Student: The starting design is an antibody Fv against a MaoC-like domain-containing protein from Hyphomicrobiales.

Target: MIAAEGSPAPLDWPNAGEAIGGQDFGPFERETLVRYALVSGDDNPLHLDPEAAKAAGLAGPPVHGMLMLSCFEPLIMGWRRDLFITRLSAKFLRPLLAGEGIRVLGRVLRSQKVPKLELVLRLTARGPNDDLVILAEATVLLKNTSPLS

Starting design: VH: QVQLQESGPGLVKPSETLSLTCTVSGGSIDRMFIYYGWIRQPPGKGLEWIGSILAGEITNYNPSLKSRVTISVDTSKNQFSLKMNSMTAADTAVYYCARPPDDDDGGIVDFNSDNYAYWGQGTLVTVSS VL: QSALTQPPSVSGAPGQRVAISCTGSSANIGAFIPVHWYQQLPRTAPKLLIYGGNNRPSGVPDRFSGSQSGTSASLVITGLQPEDEADYFCQSNRFSNGDVVFGTGTKVTVL

Computed backbone of the complex, before any changes:
């Protein structure tokens, strides 16, 4: 049986308060930070050199903020593959050190069907001892909105 | 323009709980990346940060005060509040509520750049029997 | 939490330059921890004077400037005016957790 194309997209459109679930990322080892520096071009010694990190008052090199932010997309795609992010805003609350990992969580903050299928998601990344590392907000749209005709 | 106004008792007895409220006008308190803070200043002395609240629920407190401080938000009244237990004469001070400048919507914001652009006028709280 | 260290007082005549130091440790003043400055006139609330190390909010005269290097920051007032007589506080955030740290305060006297 071949599935009909253009299935109506939003019969189960999420409501505000709905959880996205959680996912763990890392640990982010020093080797990972070196590879990220090469690929991204962010080779700031703070992230790579223990002496630079010590000079900044840290016990070790902190993980790149943008590397951690990249973990929100896999969380969202693991929840629903039919979404894409149109906006991401984030506040870093404390550093995460090399060798540590994060647990990323999300929930629907706002849900809209009209004039378009849009969600606003609250996202968090927490490190060791459940310390909040990132607070973020993502606006997502449905990739393949079907006509309601 | 955003304005902040502290309210609460000017006199508190030793061992009792201080309860102060900060009313925000000229803007919504329901802002995701805005810290709302409490700072105090004993007469003739310097500023001491008490704590802050982000996104209505994420608190950060001065370690020396943490065991007796609670900060909370009431978005329906556009207010945030301070409760401080077990008051002593050493807690006599002017108490200020404060807030950072308007946020940069849609941006990436570092935590270690937080500052306070908007302050209430301050309220003197005296702890005396 | 240790306060940032400031001199208790500095003074100058009108038109002179004064500088106020703010000294911390690598944990609260460093390459990645901007310092902010507040002016407090007598019996008033503090007012943000300098943020992010050297940025002036609208309405703050350009005779006020900030700088920082290592574990220290400095507020400089050039062309000192009588109305600059006030208390000045620096402020930073602890890098490891975002805790707010104020300086001990400096009284500026205009002679």
């Amino acid at each position: 049986m071949i599935a009909a194309e253009g299935s109506p997209a939003p019969l189960d459109w999420p409501n505000a308060g709905e959880a996205i679930g959680g996912q763990d990322f890392g640990p982010f080892e020093r080797e990972t930070l070196v590879r990220y520096a090469l690929v991204s071009g962010d080779d700031n010694p703070l992230h790579l050199d223990p002496e630079a990190a010590k000079a900044a008052g840290l016990a070790g090199p902190p993980v790149h903020g943008m590397l951690m932010l990249s973990c929100f997309e896999p969380l969202i795609m693991g929840w629903r593959r039919d979404l894409f992010i149109t906006r991401l805003s984030a506040k870093f609350l404390r550093p995460l050190l090399a060798g540590e990992g994060i647990r990323v969580l999300g929930r629907v903050l706002r849900s809209q069907k009209v004039p378009k299928l849009e969600l606003v998601l609250r996202l968090t990344a927490r490190g060791p001892n459940d310390d909040l590392v990132i607070l973020a907000e993502a606006t997502v749209l449905l990739k393949n909105t079907s006509p309601l005709s | 323009q955003v304005q902040l106004q502290e309210s609460g008792p000017g006199l508190v007895k030793p061992s009792e709980t201080l309860s102060l409220t900060c009313t925000v006008s000229g803007g919504s308190i329901d802002r995701m990346f805005i810290y709302y803070g409490w700072i105090r200043q004993p007469p003739g002395k310097g500023l001491e940060w008490i704590g802050s609240i982000l996104a209505g629920e994420i608190t950060n407190y001065n370690p020396s005060l943490k065991s007796r401080v609670t900060i909370s938000v009431d978005t329906s009244k556009n207010q945030f509040s301070l409760k401080m237990n077990s008051m002593t004469a050493a807690d006599t001070a002017v108490y200020y509520c404060a807030r950072p400048p308007d946020d940069d919507d849609g941006g990436i914001v570092d935590f270690n750049s937080d500052n306070y652009a908007y302050w209430g006028q301050g309220t003197l709280v005296t702890v005396s029997s | 939490q240790s306060a940032l260290t400031q001199p208790p007082s500095v003074s100058g005549a009108p038109g002179q330059r004064v500088a106020i130091s703010c000294t911390g440790s690598s944990a609260n003043i460093g390459a990645f921890i901007p310092v902010h400055w507040y002016q407090q006139l007598p019996r008033t609330a503090p007012k943000l004077l300098i943020y992010g190390g050297n940025n002036r909010p609208s309405g703050v005269p350009d005779r006020f400037s900030g700088s920082q290097s290592g574990t220290s920051a400095s507020l400089v007032i050039t062309g000192l005016q009588p109305e600059d007589e006030a208390d000045y506080f620096c402020q930073s955030n602890r890098f490891s957790n975002g805790d707010v740290v104020f300086g001990t305060g400096t009284k500026v006297t205009v002679l």

How does it sit?

Tutor: All structures and outcomes here are computed predictions, not measurements. H: and L: mark the heavy and light chains, numbered sequentially; unprefixed residues are the target's. CDR-H3 pairs backbone to backbone with the target strand at Ala90 and Phe92. H:Phe33 lies across Ser89, Ala90, Lys91 and Leu135, while H:Glu57 and H:Asp114 form salt bridges with Arg122 and Lys91. The light chain touches Leu46 and Leu58.

Student: Does the variant with H:F111Q and L:S96A gain or lose affinity?

Tutor: Neither; predicted affinity is conserved, so we keep the start. In CDR-H3, glutamine gives up phenylalanine's packing on Phe92 and Pro95 but retains the backbone bond to Phe92, suggesting the ring is dispensable. L:96 only grazes the target either way.

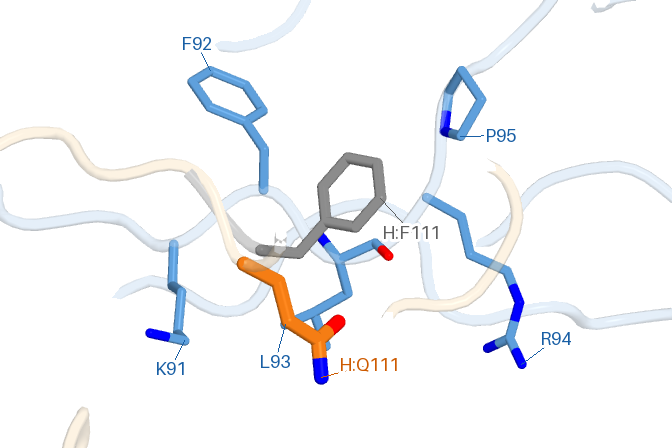
H:F111Q near Phe92, Leu93 and Pro95, with the old side chain gray, the new orange and target residues blue. In every panel, a dashed line is a polar contact in that particular model; the discussion ignores those that don't recur across predictions.

Student: Does H:F33W with H:A55I bind more tightly or more loosely?

Tutor: More loosely, the prediction says. Tryptophan in CDR-H1 loses Ala90 and Leu135, and isoleucine in CDR-H2 loses alanine's faint contacts with Arg122 and Leu135. Either larger side chain may fit poorly here.

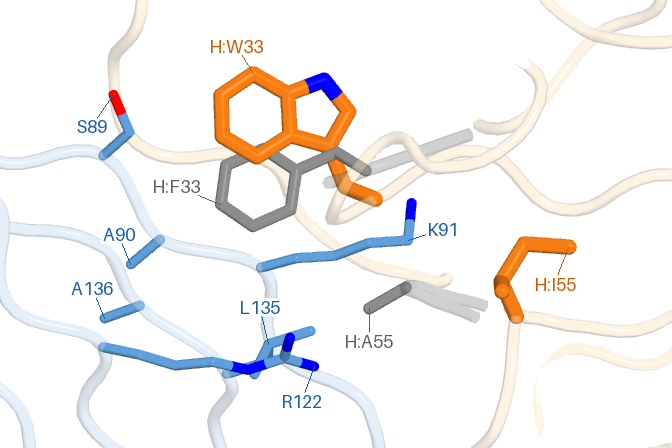
H:F33W and H:A55I near Ala90, Arg122 and Leu135.

Student: How do H:E57D and H:I108T alter the interaction?

Tutor: The modeled interaction is enhanced, and this becomes the working design. The shorter aspartate keeps the Arg122 salt bridge, threonine in CDR-H3 sheds isoleucine's packing on Ala90 and Phe92, and H:Phe33 now reaches Glu137. These contacts don't clearly explain the gain or assign it to either mutation.

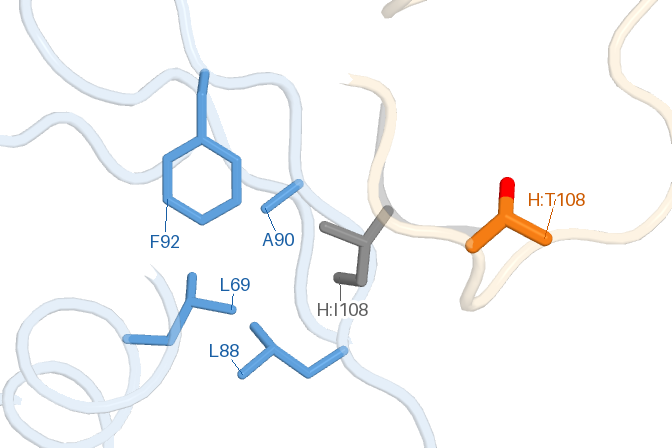
H:I108T near Ala90 and Phe92.

Student: What do H:D110K and H:F111Q do to affinity?

Tutor: Predicted affinity rises, so both join the working design. H:Asp110 only brushed Phe92, whereas lysine packs on Lys91 and pairs its backbone with Ala90 and Phe92. H:111 trades Phe92 packing for a backbone bond to Lys91, while H:Thr108 bonds to Ala90 and H:Asn112 to Leu93. The loop seems to lie better along the strand. H:F111Q appeared in a neutral variant earlier, which hints at the lysine without isolating it.

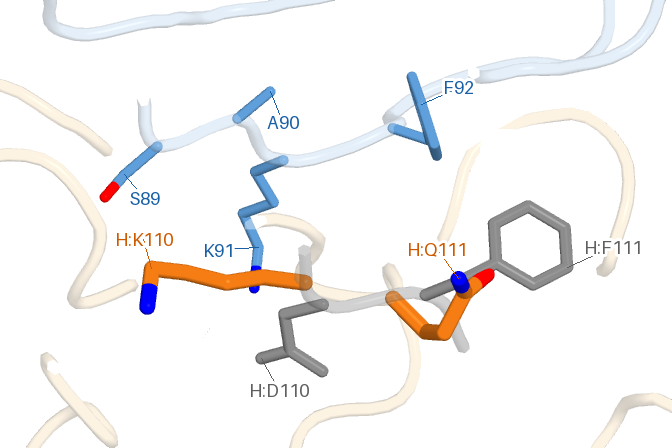
H:D110K and H:F111Q beside Ala90, Lys91 and Phe92.

Student: Is binding tighter or looser with H:Y35H and L:F32Y?

Tutor: Neither; it is predicted to bind about as well, so the working design stands. Histidine in CDR-H1 keeps tyrosine's packing on Lys91 and adds a hydrogen bond. L:Tyr32 keeps Leu46 and Ala56 and bonds to Asn44. Such bonds may merely replace bonds to water.

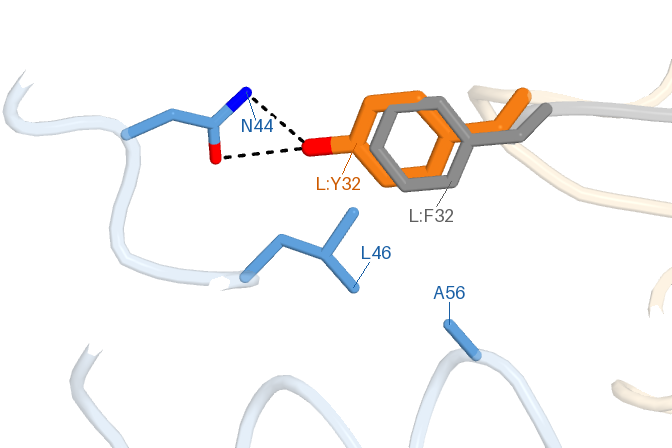
L:F32Y near Asn44, Leu46 and Ala56.

Student: How do H:L54I and L:R94L affect the interaction?

Tutor: The computed interaction is diminished. In CDR-H2, isoleucine keeps Leu135 but swaps Leu93 for Lys91, and H:Asn112 loses its Leu93 bond. Branching nearer the backbone may fit less well, although L:94, without steady target contact before or after, could act indirectly.

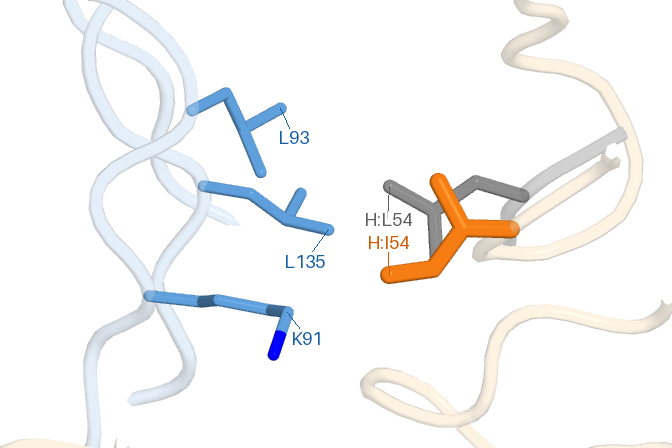
H:L54I near Lys91, Leu93 and Leu135.

Student: Do H:Y35F and H:V109P gain or lose affinity?

Tutor: They lose a great deal of predicted affinity. H:35 shifts from Lys91 to Leu93. Proline keeps valine's Phe92 contact and adds Ala90, but H:Thr108 and H:Gln111 lose their backbone bonds. Rigid and lacking an amide hydrogen, proline plausibly disturbs the strand pairing, though H:Y35F may contribute.

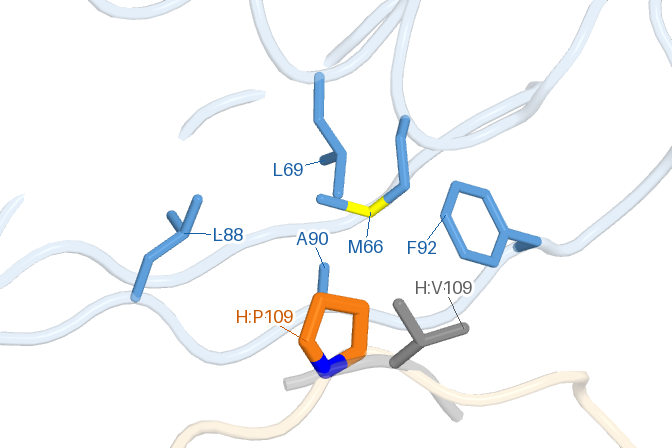
H:V109P near Ala90 and Phe92.

Student: Does H:D30N with H:Y35H bind more tightly or more loosely?

Tutor: About equally, by prediction. H:30 makes no steady contact in either form. Histidine again bonds to Lys91, as does the H:Phe33 backbone, but H:Gln111 lets go, perhaps an even trade.

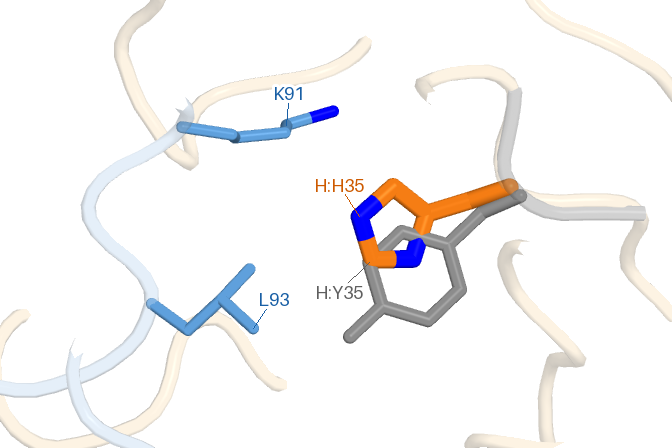
H:Y35H near Lys91 and Leu93.

Student: And how does H:Y35H with H:G107A alter the interaction?

Tutor: The modeled interaction is essentially unaltered. The same exchange occurs around Lys91, and alanine in CDR-H3 only skims Ser89, as glycine did. An added H:Asp105 backbone bond to Arg87 brings no evident benefit.

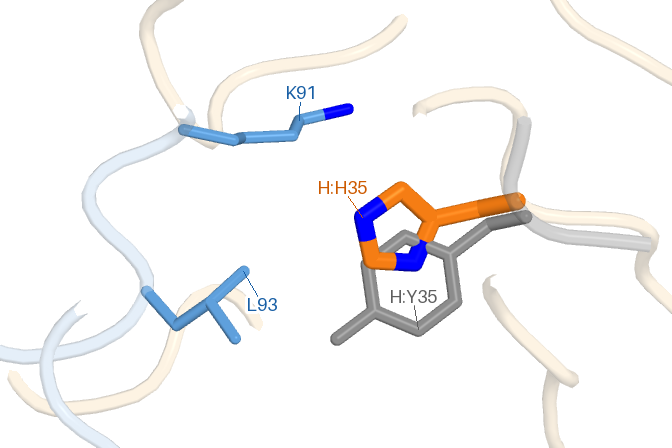
H:Y35H beside Lys91 and Leu93.

Student: Is affinity gained or lost with H:P100E and L:F32Y?

Tutor: Neither, in the prediction. Where proline had no steady contact, glutamate in CDR-H3 forms a salt bridge with Lys91. But H:Tyr35 leaves Lys91 and H:Lys110 loses its Phe92 bond, so the changes may cancel. L:Tyr32 packs as phenylalanine did.

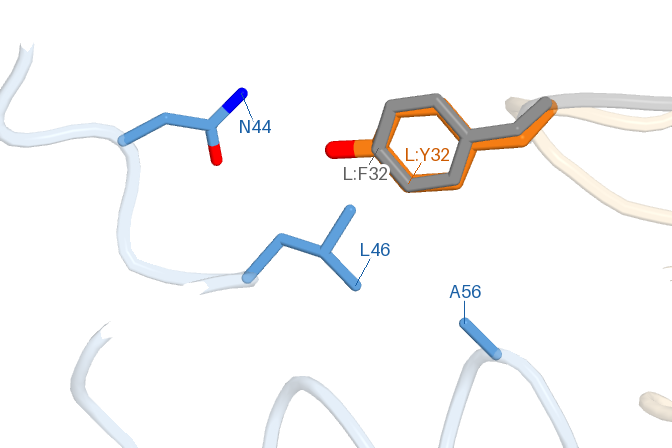
L:F32Y beside Asn44, Leu46 and Ala56.

Student: Do H:F33V and L:S26D tighten or loosen binding?

Tutor: Predicted binding is far looser. Valine loses phenylalanine's reach to Leu135 and Glu137, and H:Ile58 also leaves Leu135. In CDR-L1, aspartate packs on Ala55, which serine only brushed. The missing ring is the likelier cause.

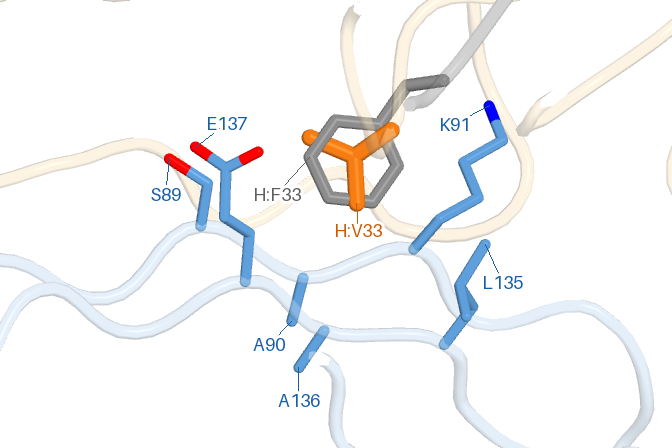
H:F33V near Lys91, Leu135 and Glu137.

Student: What do H:F33D and L:S26Y do to the interaction?

Tutor: The computed interaction is greatly diminished. Aspartate loses all the ring's packing, making just a backbone bond to Lys91, and the H:Asp57 salt bridge disappears. A small charged group probably suits the surface by Leu135 and Glu137 poorly. L:Tyr26 gains packing on Ala52, Ala55 and Ala56 without rescuing the variant.

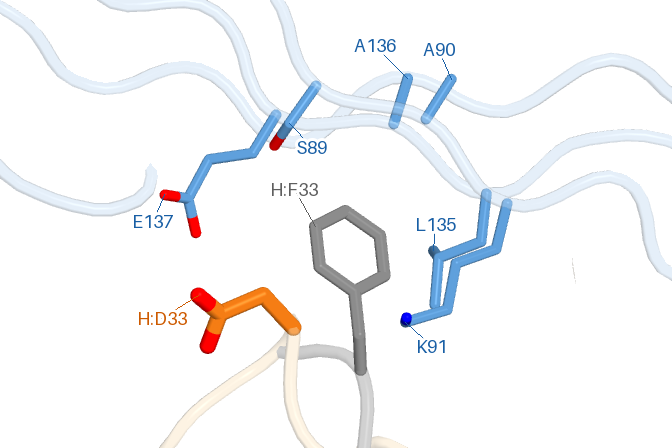
H:F33D near Lys91, Leu135 and Glu137.

Student: Does H:F33Y with H:A55G gain or lose affinity?

Tutor: It loses heavily in predicted affinity. Tyrosine bonds to Glu137 and keeps Ser89 but leaves Ala90, Lys91, Leu135 and Ala136; the hydroxyl may pull the ring out of place. Glycine preserves alanine's backbone bond to Arg122.

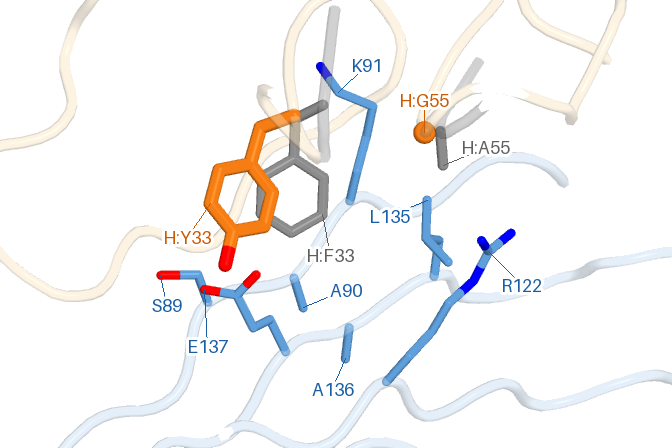
H:F33Y and H:A55G near Arg122, Leu135 and Glu137.

Student: Is H:Y35E with H:A55G tighter or looser?

Tutor: Neither; expected binding is about the same. Glutamate replaces tyrosine's packing on Lys91 with a salt bridge, and glycine again holds Arg122. That tolerance points to H:F33Y as the previous variant's problem.

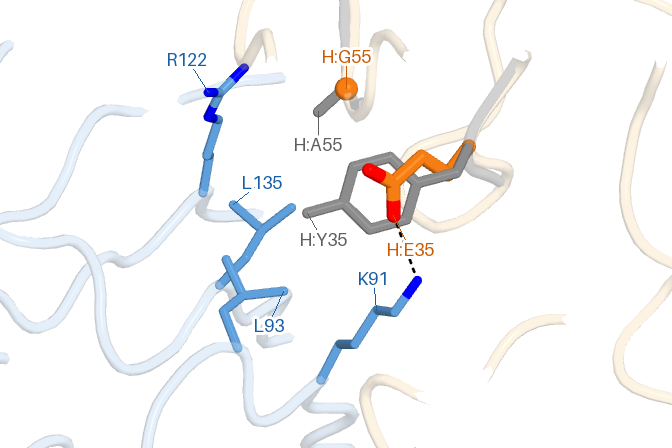
H:Y35E and H:A55G near Lys91 and Arg122.

Student: How do H:D57S and H:D114R change the interaction?

Tutor: The predicted interaction is sharply diminished, and no reliable pose emerges, so new contacts can't be read. The acids that paired with Arg122 and Lys91 are gone, and arginine may repel Lys91.

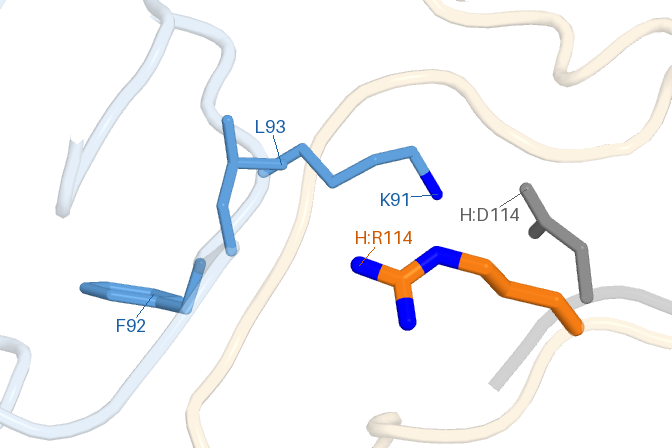
H:D114R with Lys91, Phe92 and Leu93.

Student: What happens to affinity with H:D57Y and H:D114W?

Tutor: Predicted affinity drops steeply. Tyrosine bonds to Arg122 and packs on it, Leu132 and Leu135, while tryptophan scarcely reaches Lys91. Aromatic contact apparently cannot replace the salt bridges, though we can't tell which matters more.

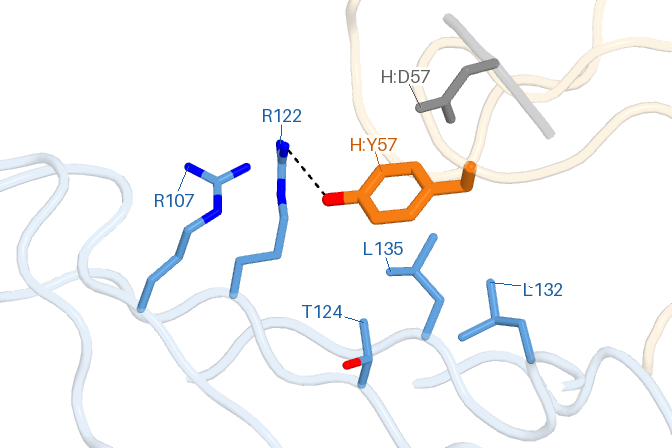
H:D57Y near Arg122, Leu132 and Leu135, with the old binder laid onto the new pose.

Student: Does H:F33L with L:F32Y bind more tightly or more loosely?

Tutor: More loosely, as modeled. Leucine keeps most of the ring's contacts but loses Ala136, and L:Tyr32 moves from Leu46 and Ala56 to Asn44. Since L:F32Y was tolerated earlier, leucine is probably an imperfect substitute for the flat ring.

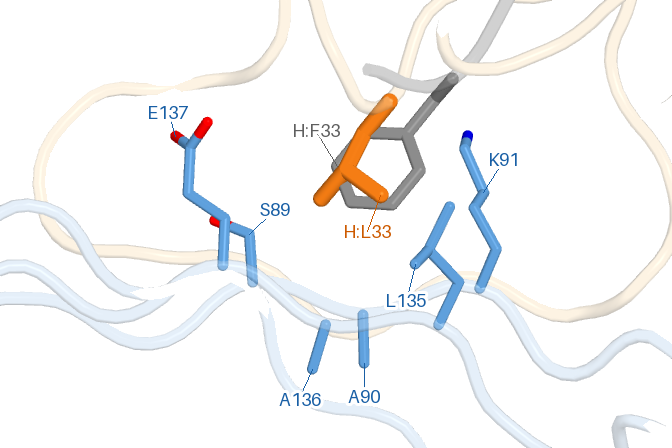
H:F33L near Leu135, Ala136 and Glu137.

Student: Which design is best overall?

Tutor: The one carrying H:E57D, H:I108T, H:D110K and H:F111Q. It is predicted to bind far better than the start, with a confidently modeled interface.

Final design: VH: QVQLQESGPGLVKPSETLSLTCTVSGGSIDRMFIYYGWIRQPPGKGLEWIGSILAGDITNYNPSLKSRVTISVDTSKNQFSLKMNSMTAADTAVYYCARPPDDDDGGTVKQNSDNYAYWGQGTLVTVSS VL: QSALTQPPSVSGAPGQRVAISCTGSSANIGAFIPVHWYQQLPRTAPKLLIYGGNNRPSGVPDRFSGSQSGTSASLVITGLQPEDEADYFCQSNRFSNGDVVFGTGTKVTVL

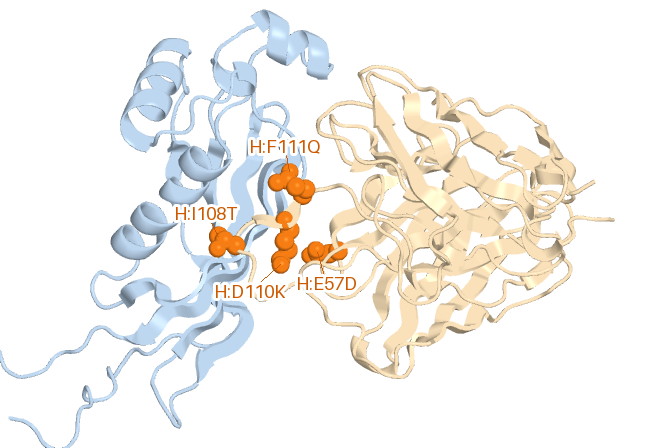
The final complex, target pale blue and binder pale orange, with side chains differing from the start as orange spheres.

Student: So what does this target want from a binder?

Tutor: The predictions favor a CDR-H3 whose backbone follows Ala90 through Leu93, with Thr108, Val109, Lys110, Gln111 and Asn112 on the heavy chain. They favor phenylalanine at H:33, spanning the strand and Leu135 through Glu137; leucine at H:54, against Leu93 and Leu135; and acids at H:57 and H:114, facing Arg122 and Lys91. H:35 accepts tyrosine, histidine or glutamate beside Lys91, and L:32 appears to accept phenylalanine or tyrosine, but extra polar contacts there bring no predicted gain. Bearing in mind that mutations came in pairs, avoid replacing H:Phe33, adding bulk at H:55, putting proline at H:109, or removing both salt bridges.